Target, a T9SS type A sorting domain-containing protein from Bacteroidota (possibly a single domain of it): MANSNLLISGSKPKNTVPELYTRTINIDNSVQVYPNPVTNNKFIVQFNQLEQGNYTIQLIDVAGRPVLQKQVNVSGDNQTQDINVNALSARGVYLVKVTDHNKKSVFSTKIVVQ

Starting nanobody, with residues numbered sequentially rather than by an antibody scheme: QVQLQESGGGLVQAGGSLRLSCAASGNISGILYAGWYRQAPGKERELVAGIFSDGFTIYADSVKGRFTISRDNAKNTVYLQMNSLKPEDTAVYYCAVMLDIDWSPPSGYHYWGQGTQVTVSS

Co-folded model of the target and the binder:
Amino acid sequence: MANSNLLISGSKPKNTVPELYTRTINIDNSVQVYPNPVTNNKFIVQFNQLEQGNYTIQLIDVAGRPVLQKQVNVSGDNQTQDINVNALSARGVYLVKVTDHNKKSVFSTKIVVQ
Amino acid sequence: QVQLQESGGGLVQAGGSLRLSCAASGNISGILYAGWYRQAPGKERELVAGIFSDGFTIYADSVKGRFTISRDNAKNTVYLQMNSLKPEDTAVYYCAVMLDIDWSPPSGYHYWGQGTQVTVSS
């Protein structure tokens, strides 16, 4: 499931241990976010051999407001960053963005916080 | 470098329908999220409906069953079909988008349109 080299195909997967749905979307898979939905007030951002440097993880509500931000130094190896969402005022859908030190977005996705 | 143009607003009688369009232009890598928001006089801007690149949709409780959000990825256009309109739906309607890959600061913020007026008379 969390294998960074898997290709994702164009239909949405279902299940808690998702069946792999293979389509080419992002070959490098250098950033992964799980679980989704978030059910225990924590999700993990996993970095898989992303170019080393300083990155910023942002959680953004659907109104475009950043509600959580975490800076992380990525070593270039595999590493994880826990993101605690206990303090969010609302449950629902959020957007995760990861940006590099030049403020380029290298990853974005939807998450559901339950 | 992204511009949003709303259209389709206007004056309509209660029970009528309108279809809003939001055309995105400029350097668009892909739309991760698009939403319709509204602001009535004396009220805060509120989410009406949103749609994600995977087709997942969200709706405000006040519009469920009456409004439908959709998107045409080939045209980079987002639509809001508004049926069974009520005077309480009177507001300026704004579209907003967030791109999946974006070089524009600030990171993570939406691009916003200028708004289109919807007025529902009794």
């Amino acid at each position: 499931m969390a294998n960074s080299n898997l290709l994702i195909s164009g239909s949405k997967p279902k299940n808690t241990v998702p069946e792999l749905y293979t389509r080419t979307i992002n070959i490098d898979n250098s950033v992964q976010v799980y679980p989704n939905p978030v059910t225990n007030n924590k999700f993990i951002v996993q970095f898989n051999q992303l170019e080393q440097g300083n990155y910023t993880i942002q959680l953004i509500d659907v109104a475009g407001r950043p509600v959580l931000q975490k800076q992380v130094n990525v070593s270039g190896d595999n590493q994880t960053q826990d993101i605690n969402v206990n303090a969010l005022s609302a449950r629902g859908v959020y957007l995760v963005k990861v940006t590099d030190h030049n403020k380029k977005s290298v990853f974005s996705t939807k998450i559901v916080v339950q | 470098q992204v511009q949003l143009q709303e259209s389709g607003g206007g004056l309509v009688q209660a029970g009528g329908s309108l279809r809003l369009s939001c055309a995105a232009s400029g350097n668009i890598s892909g739309i991760l999220y698009a939403g319709w928001y509204r602001q009535a006089p004396g009220k805060e801007r509120e989410l009406v409906a949103g749609i994600f690149s995977d087709g997942f949709t969200i709706y405000a409780d006040s519009v469920k069953g009456r409004f439908t959000i959709s998107r045409d990825n080939a045209k980079n256009t987002v639509y809001l079909q508004m049926n069974s309109l009520k005077p309480e739906d009177t507001a300026v309607y704004y579209c907003a988008v967030m791109l999946d890959i974006d070089w524009s600061p600030p990171s993570g913020y939406h691009y916003w349109g200028q708004g289109t007026q919807v007025t529902v008379s009794s």

All structures and binding effects here were predicted from modelled interfaces, not measured.

## Candidate 1: D54Y/G108L

D54Y/G108L sent computed binding sharply down, so the starting nanobody remained the baseline. In the binder's CDR2, D54 had formed a salt bridge with target K110, while G108 in CDR3 had only grazed target K97. The variant could not be placed reliably on the target. Tyrosine lacks the charge needed to pair with lysine, and leucine adds bulk where there was no side chain, so either substitution could have been responsible.

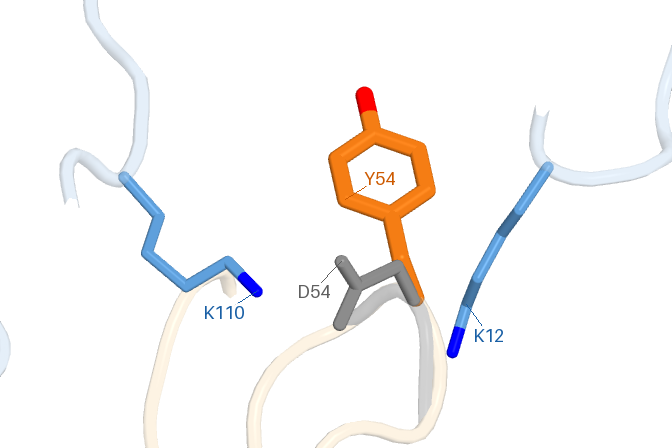
D54Y laid onto the baseline pose, with the old side chain in gray, the new one in orange, and target K12 and K110 in blue. In every panel, a dashed line is a polar contact in that particular model; a bond that most other predictions lack is treated as absent in the text.

## Candidate 2: L32K/D54T

L32K/D54T was predicted to bind far more weakly than the baseline. Binder L32, in CDR1, had rested against target L95 and S108. No dependable model of the new complex emerged, but the chemistry suggested two problems: lysine brought a charge to a largely nonpolar contact, and threonine gave up the salt bridge to target K110.

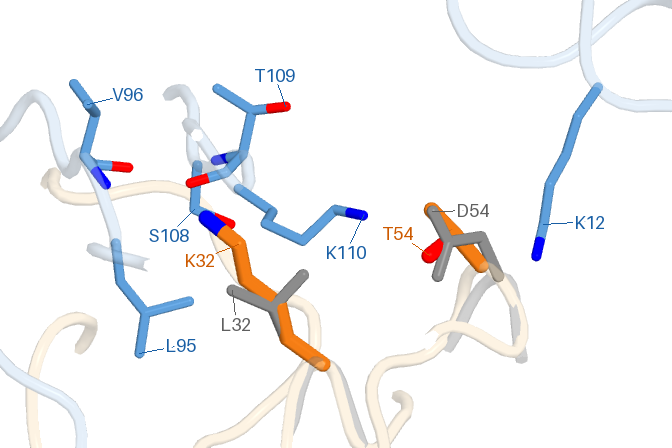
L32K/D54T overlaid on the baseline pose, with target residues including L95, S108 and K110.

## Candidate 3: F52Y

With F52Y alone, the modelled interaction got much weaker. This CDR2 phenylalanine had lain against target V93, L95 and K110, and the variant's binding orientation was uncertain. Since tyrosine differs only by a hydroxyl, the site probably either lacked room for that group or buried it without a hydrogen-bond partner.

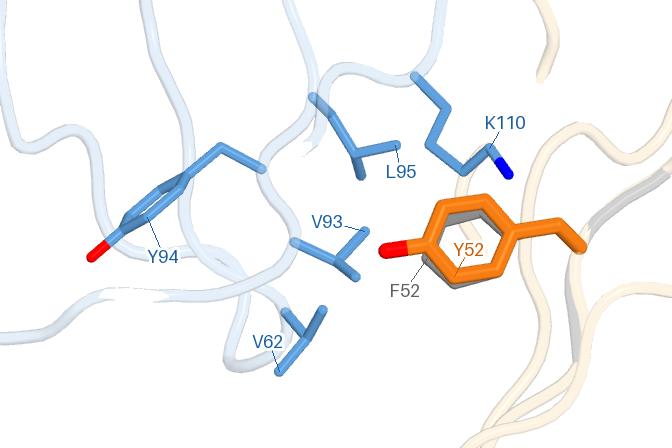
F52Y superimposed on the baseline pose, near target V62, V93, L95 and K110.

## Candidate 4: D100L/Y109F

The CDR3 pair D100L/Y109F was predicted to boost binding and became the baseline. Binder L100 kept the hydrogen bond to target S108, which ran through its backbone and did not require aspartate. Binder Y109 had leaned on target P66, whereas F109 also reached Q58, I60 and K97. Elsewhere in the loop, I101 gained contact with target V106, and P105 with target K103. The less polar side chains may have let CDR3 settle more closely, though neither substitution was tested alone.

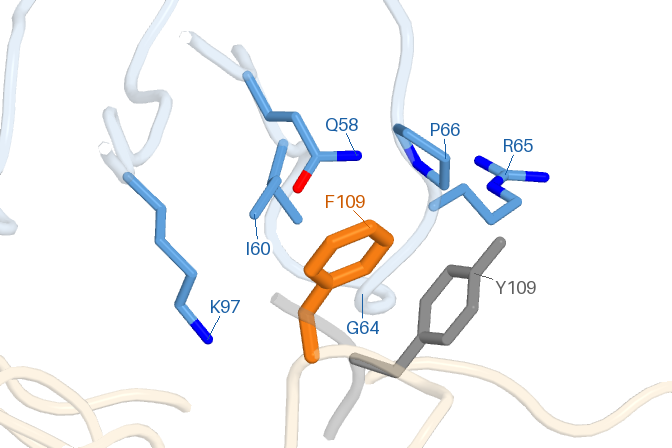
Y109F with nearby target residues, including Q58, I60, P66 and K97.

## Candidate 5: P106T

Computed binding went up with P106T, which was carried forward. The CDR3 proline had made no consistent target contact, and threonine only brushed target K97, but the binder shifted its position. Its W103 now lay against target N102 and K103, and its S104 formed a backbone-to-backbone hydrogen bond with K103. Binder Y33, M98 and P105 lost their contacts with target V62, K97 and K103, respectively. Removing proline's backbone constraint plausibly allowed a better loop shape.

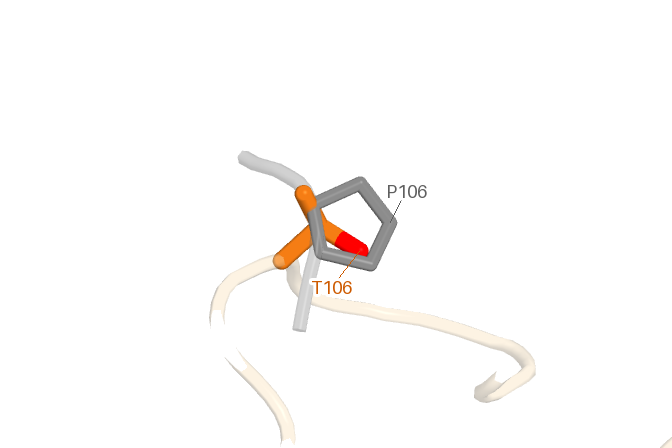
P106T, with no target residue close enough to be drawn.

## Candidate 6: I58R/I101Q

I58R/I101Q was predicted to diminish binding greatly. Binder I58 in CDR2 had touched target V62, and I101 in CDR3 had touched target V106. Both substitutions offered a long polar side chain to a valine, which has no side-chain charge or hydrogen-bonding group to match it. That mismatch was a plausible cause, although the modelling gave no trustworthy complex to inspect.

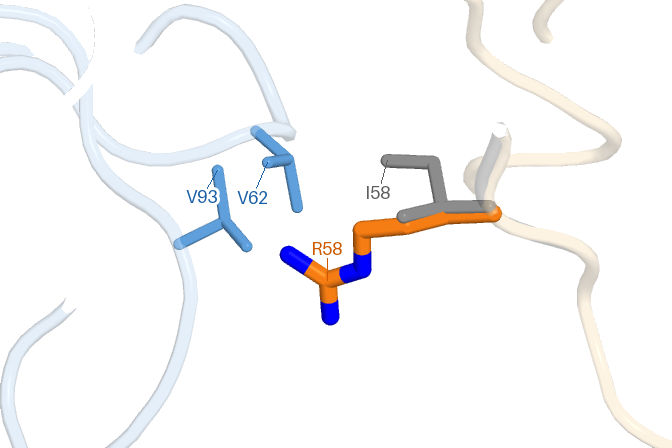
I58R laid onto the baseline pose beside target V62 and V93.

## Candidate 7: S29K/G108P

The modelled interaction became far weaker with S29K/G108P. Binder position 29, in CDR1, had no stable target contact before or after. In CDR3, G108 by now had a backbone hydrogen bond to target K97, which proline retained. Binder F56 gained contact with target K110, but W103 came away from target N102 and K103, and S104 lost its backbone bond to K103. Proline may have distorted the loop, though a contribution from S29K could not be excluded.

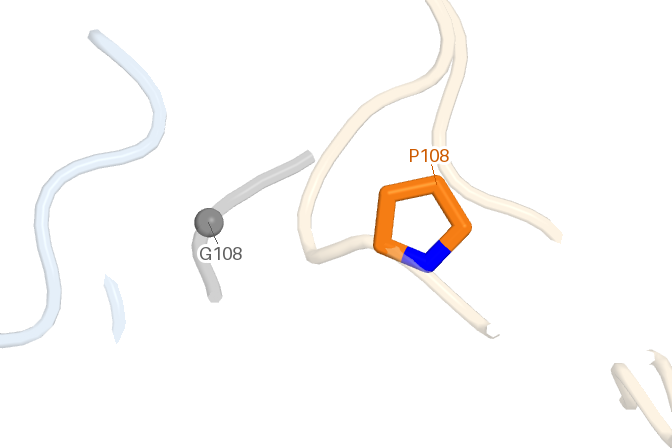
G108P, with the old binder laid onto the new pose and no target residue near enough to show.

## Candidate 8: M98R/F109Y

Computed binding fell steeply with M98R/F109Y, both in CDR3. In the baseline, binder M98 sat against target L95 and S108, and F109 had moved onto target V62, A63, G64 and L95. The variant had no well-defined placement. Adding a charge and a hydroxyl to this mostly nonpolar surface was probably costly, but their shares could not be separated.

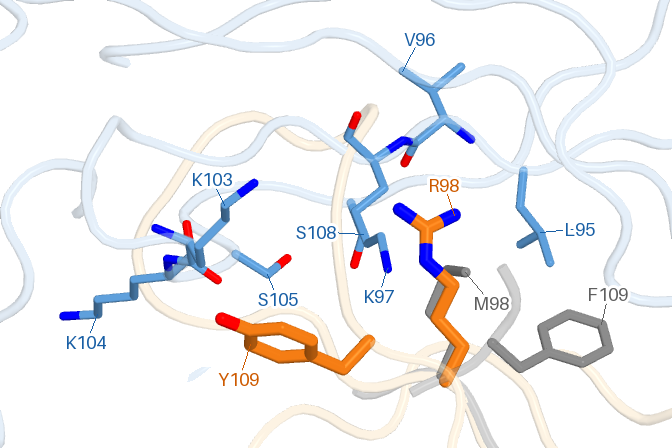
M98R/F109Y overlaid on the baseline pose, with target residues including L95, K97 and S108.

## Candidate 9: D54S/S107V

D54S/S107V was predicted to bind much more weakly. Serine removed the binder's negative charge opposite target K110, while valine put a branched side chain where S107, in CDR3, had met target P66. The new contacts could not be established. Loss of the salt bridge fitted the earlier D54 results, although each of those also involved a second substitution.

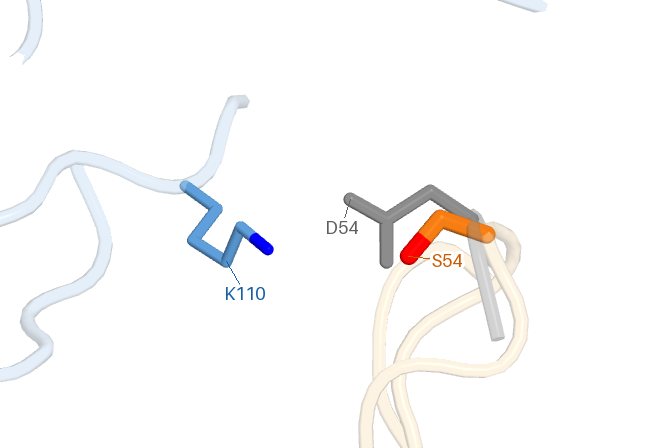
D54S superimposed on the baseline pose next to target K110.

## Candidate 10: I101T

I101T brought computed binding far below the baseline. Binder I101 had made a hydrophobic contact with target V106, and the variant yielded no reliable bound structure. Threonine is branched like isoleucine but smaller and more polar, which suggested that branching alone was not enough here.

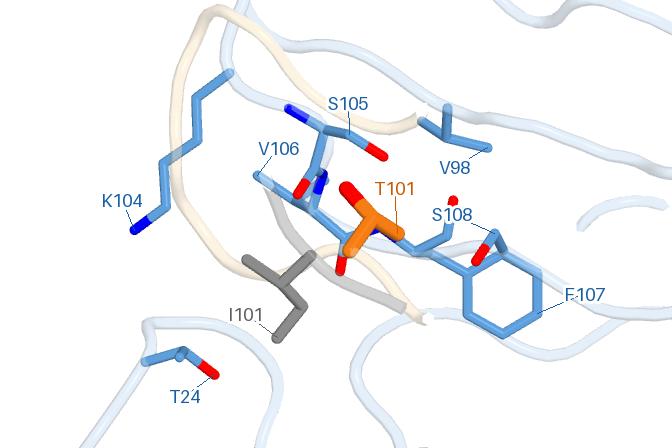
I101T laid onto the baseline pose, near target S105, V106 and F107.

## Candidate 11: I101N

I101N made the modelled interaction much weaker. Asparagine gave up the contact with target V106 and only skimmed S105. Binder W103 also lost its packing against target N102 and K103, although F56 picked up target K110. Together with I101T, this implied that a nonpolar side chain on V106 helped hold this stretch of CDR3 in place.

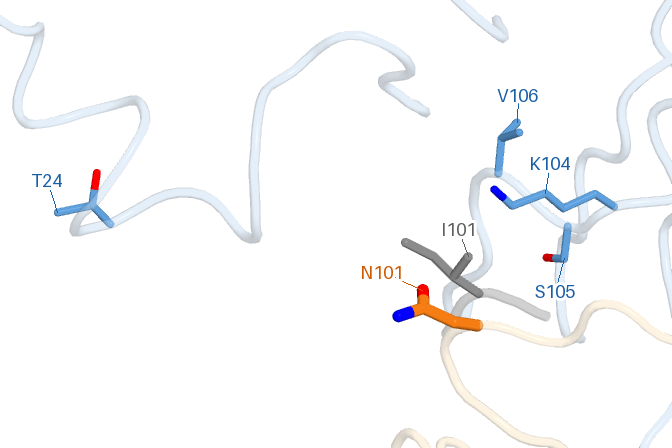
I101N with target T24, K104, S105 and V106.

## Candidate 12: H110L

H110L was predicted to diminish binding. The CDR3 histidine had rested on target K97, whereas leucine met target G64 in a shifted complex. Binder F109 gained contacts with target Q58 and P66, but W103 left target N102 and K103, and the backbone bond from binder S104 to K103 disappeared. The new packing apparently did not make up for those losses.

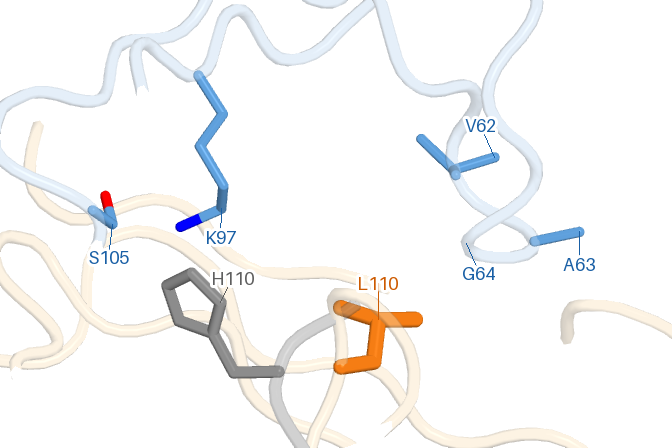
H110L among target residues including V62, G64 and K97.

## Candidate 13: G108R

With G108R, the nanobody was predicted to bind far more weakly. Arginine preserved the backbone hydrogen bond to target K97, but the binder moved, again losing the contacts of its W103 and S104 with the target's N102–K103 segment. Binder H110 gained a contact with target G64. Repulsion from K97 was conceivable, but a need for glycine's small size or flexibility would also fit the leucine and proline variants.

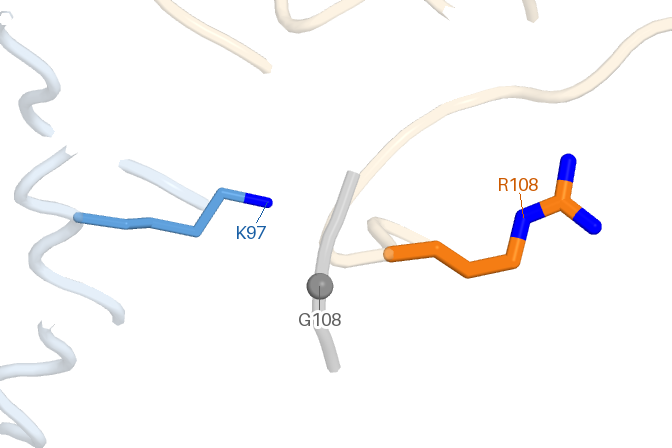
G108R beside target K97, with the old binder laid onto the new pose.

## Candidate 14: G108D

Computed binding dropped heavily with G108D. Aspartate made only glancing contact with target K97, replacing glycine's backbone hydrogen bond. As the binder shifted, its M98 gained contact with K97, but its W103 lost target N102, K103 and K104. Since opposite charges had both fared poorly at position 108, loop geometry seemed a better explanation than electrostatics.

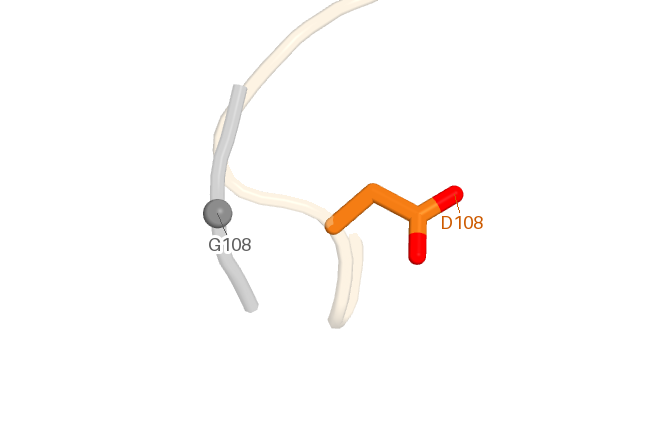
G108D, with the old binder overlaid on the new pose and no target residue within drawing distance.

## Candidate 15: M98F

M98F was predicted to bind more tightly and became the baseline. Methionine had contacted target L95 and S108, and phenylalanine kept both while adding I60 and K97. The broad ring probably covered this patch more fully, since the hydrocarbon stem of a lysine can also serve as a packing surface.

New hydrogen bonds joined binder W103 to the backbone of target N102, binder S107 to target Q58, and the backbones of binder F109 and target G64. In exchange, W103 stopped packing against target N102 and K104, and binder G108 lost its bond to target K97.

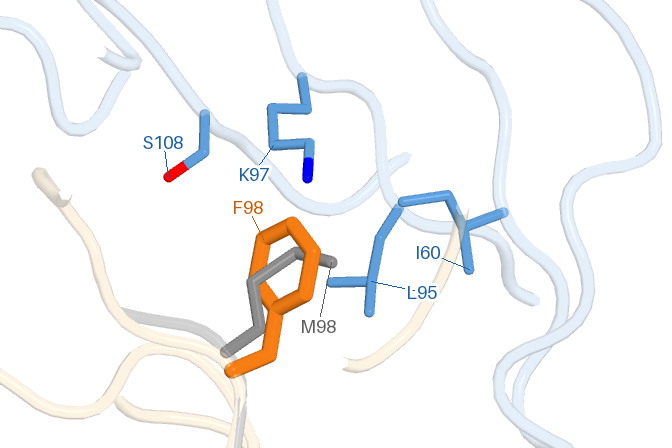
M98F with target I60, L95, K97 and S108.

## Candidate 16: F56S/G108D

The modelled interaction got weaker with F56S/G108D. In CDR2, F56 had covered target V93, while serine instead hydrogen-bonded to target K110. Binder G108 had lightly touched target Q58, I60, G64, P66 and K97, and aspartate made a backbone hydrogen bond to K97. Binder Y33 regained target V62, but W103 lost its hold on target N102 and K103, and S104 its hydrogen bond to K97. Either lost aromatic packing or a disturbed CDR3 could have outweighed the new bonds.

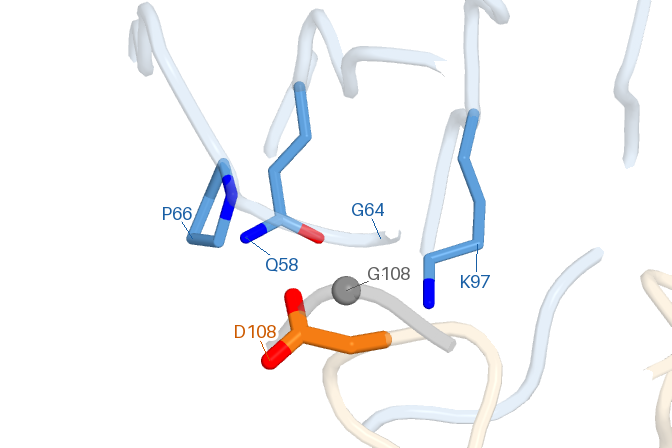
G108D near target Q58, G64, P66 and K97, with the old binder laid onto the new pose.

## Candidate 17: L32V/D102V

L32V/D102V was predicted to diminish binding severely. Binder L32 had contacted target L95, S108 and T109, and D102 in CDR3 had hydrogen-bonded through its backbone to target S105. The variant's placement was unresolved. Valine may have been too short at position 32, while the backbone contacts at 102 did not by themselves explain any need for aspartate.

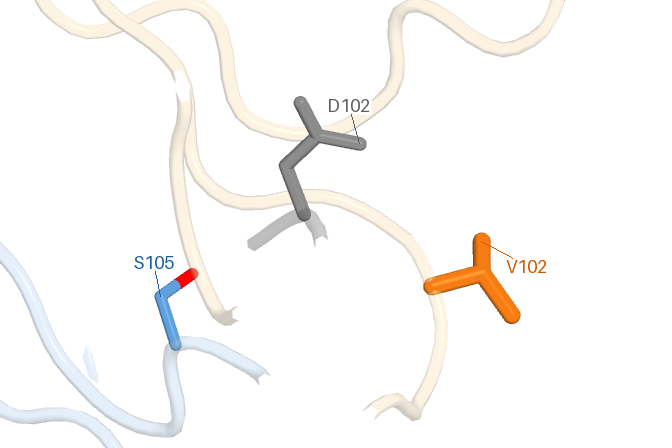
D102V superimposed on the baseline pose beside target S105.

## Candidate 18: D54N

Computed binding went far down with D54N, and no convincing bound arrangement was found. Asparagine is close to aspartate in size and shape but cannot form the salt bridge with target K110. This single substitution gave the clearest indication that the charge mattered, consistent with the tyrosine, threonine and serine variants.

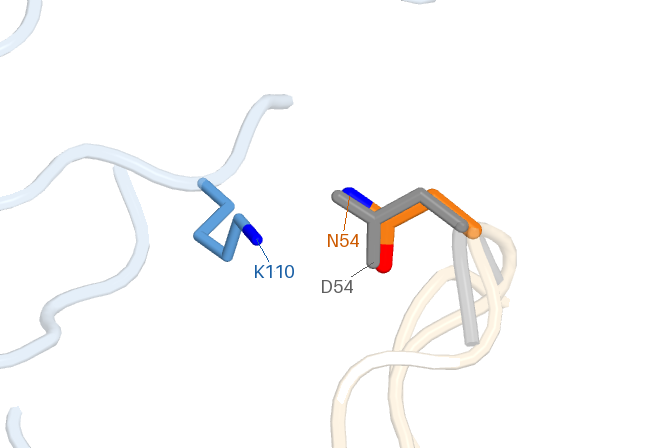
D54N laid onto the baseline pose next to target K110.

## Candidate 19: S107D

S107D left computed binding essentially unchanged and was not carried forward. Like serine, aspartate hydrogen-bonded to target Q58 and lay against P66, which may explain why it was tolerated. Binder W103 lost its hydrogen bond to the backbone of target N102 without an evident net cost.

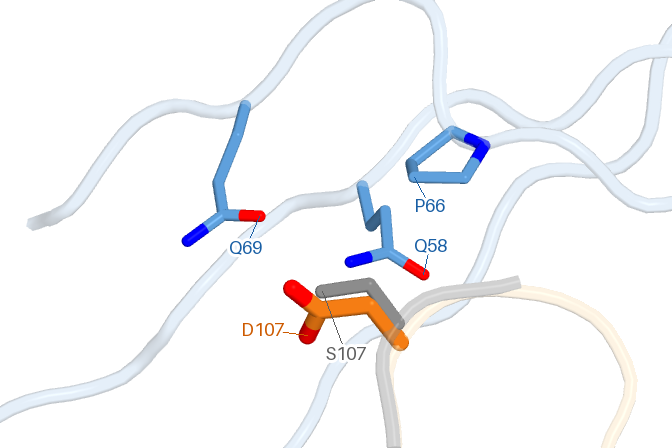
S107D with target Q58, P66 and Q69.

## The final design

The best design was candidate 15, carrying M98F/D100L/P106T/Y109F: QVQLQESGGGLVQAGGSLRLSCAASGNISGILYAGWYRQAPGKERELVAGIFSDGFTIYADSVKGRFTISRDNAKNTVYLQMNSLKPEDTAVYYCAVFLLIDWSPTSGFHYWGQGTQVTVSS

It was predicted to bind far more tightly than the starting nanobody, with moderate confidence in the modelled interface.

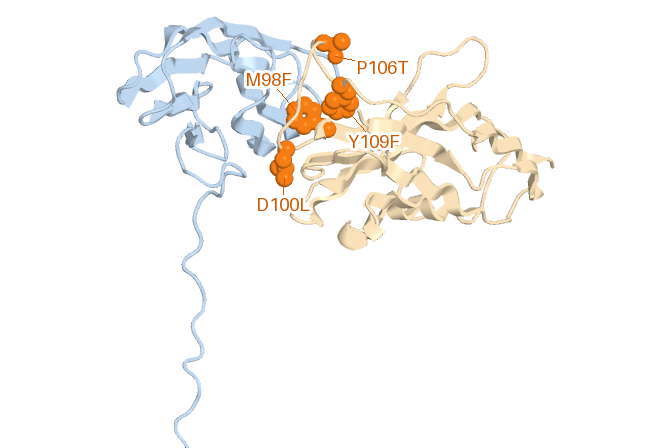
The whole final complex, with the target in pale blue, the binder in pale orange, and side chains that differ from the start as orange spheres.

## What the predictions favored

The predictions favored nonpolar coverage of the target surface around I60, V62, V93 and L95. Binder L32, F52, F56, I58, F98 and F109 supplied much of it, and framework Y37 hydrogen-bonded to the backbone of target V62. Single substitutions supported phenylalanine over tyrosine at 52 and over methionine at 98. They also supported a negative charge at binder position 54, facing target K110, and a hydrophobic side chain at 101, facing target V106.

In CDR3, the preferred loop had threonine rather than proline at 106, glycine at 108 and histidine rather than leucine at 110. Its L100, D102 and S104 made backbone hydrogen bonds to target S108, S105 and K103, respectively, while W103 lay against K103. Position 107 accepted either serine or aspartate as a partner for target Q58.

The changes to avoid, by these predictions, were neutralizing binder D54, making the nonpolar contacts more polar, and giving position 108 a side chain. New local contacts generally did not pay when the binder's W103 and S104 lost their hold on the target.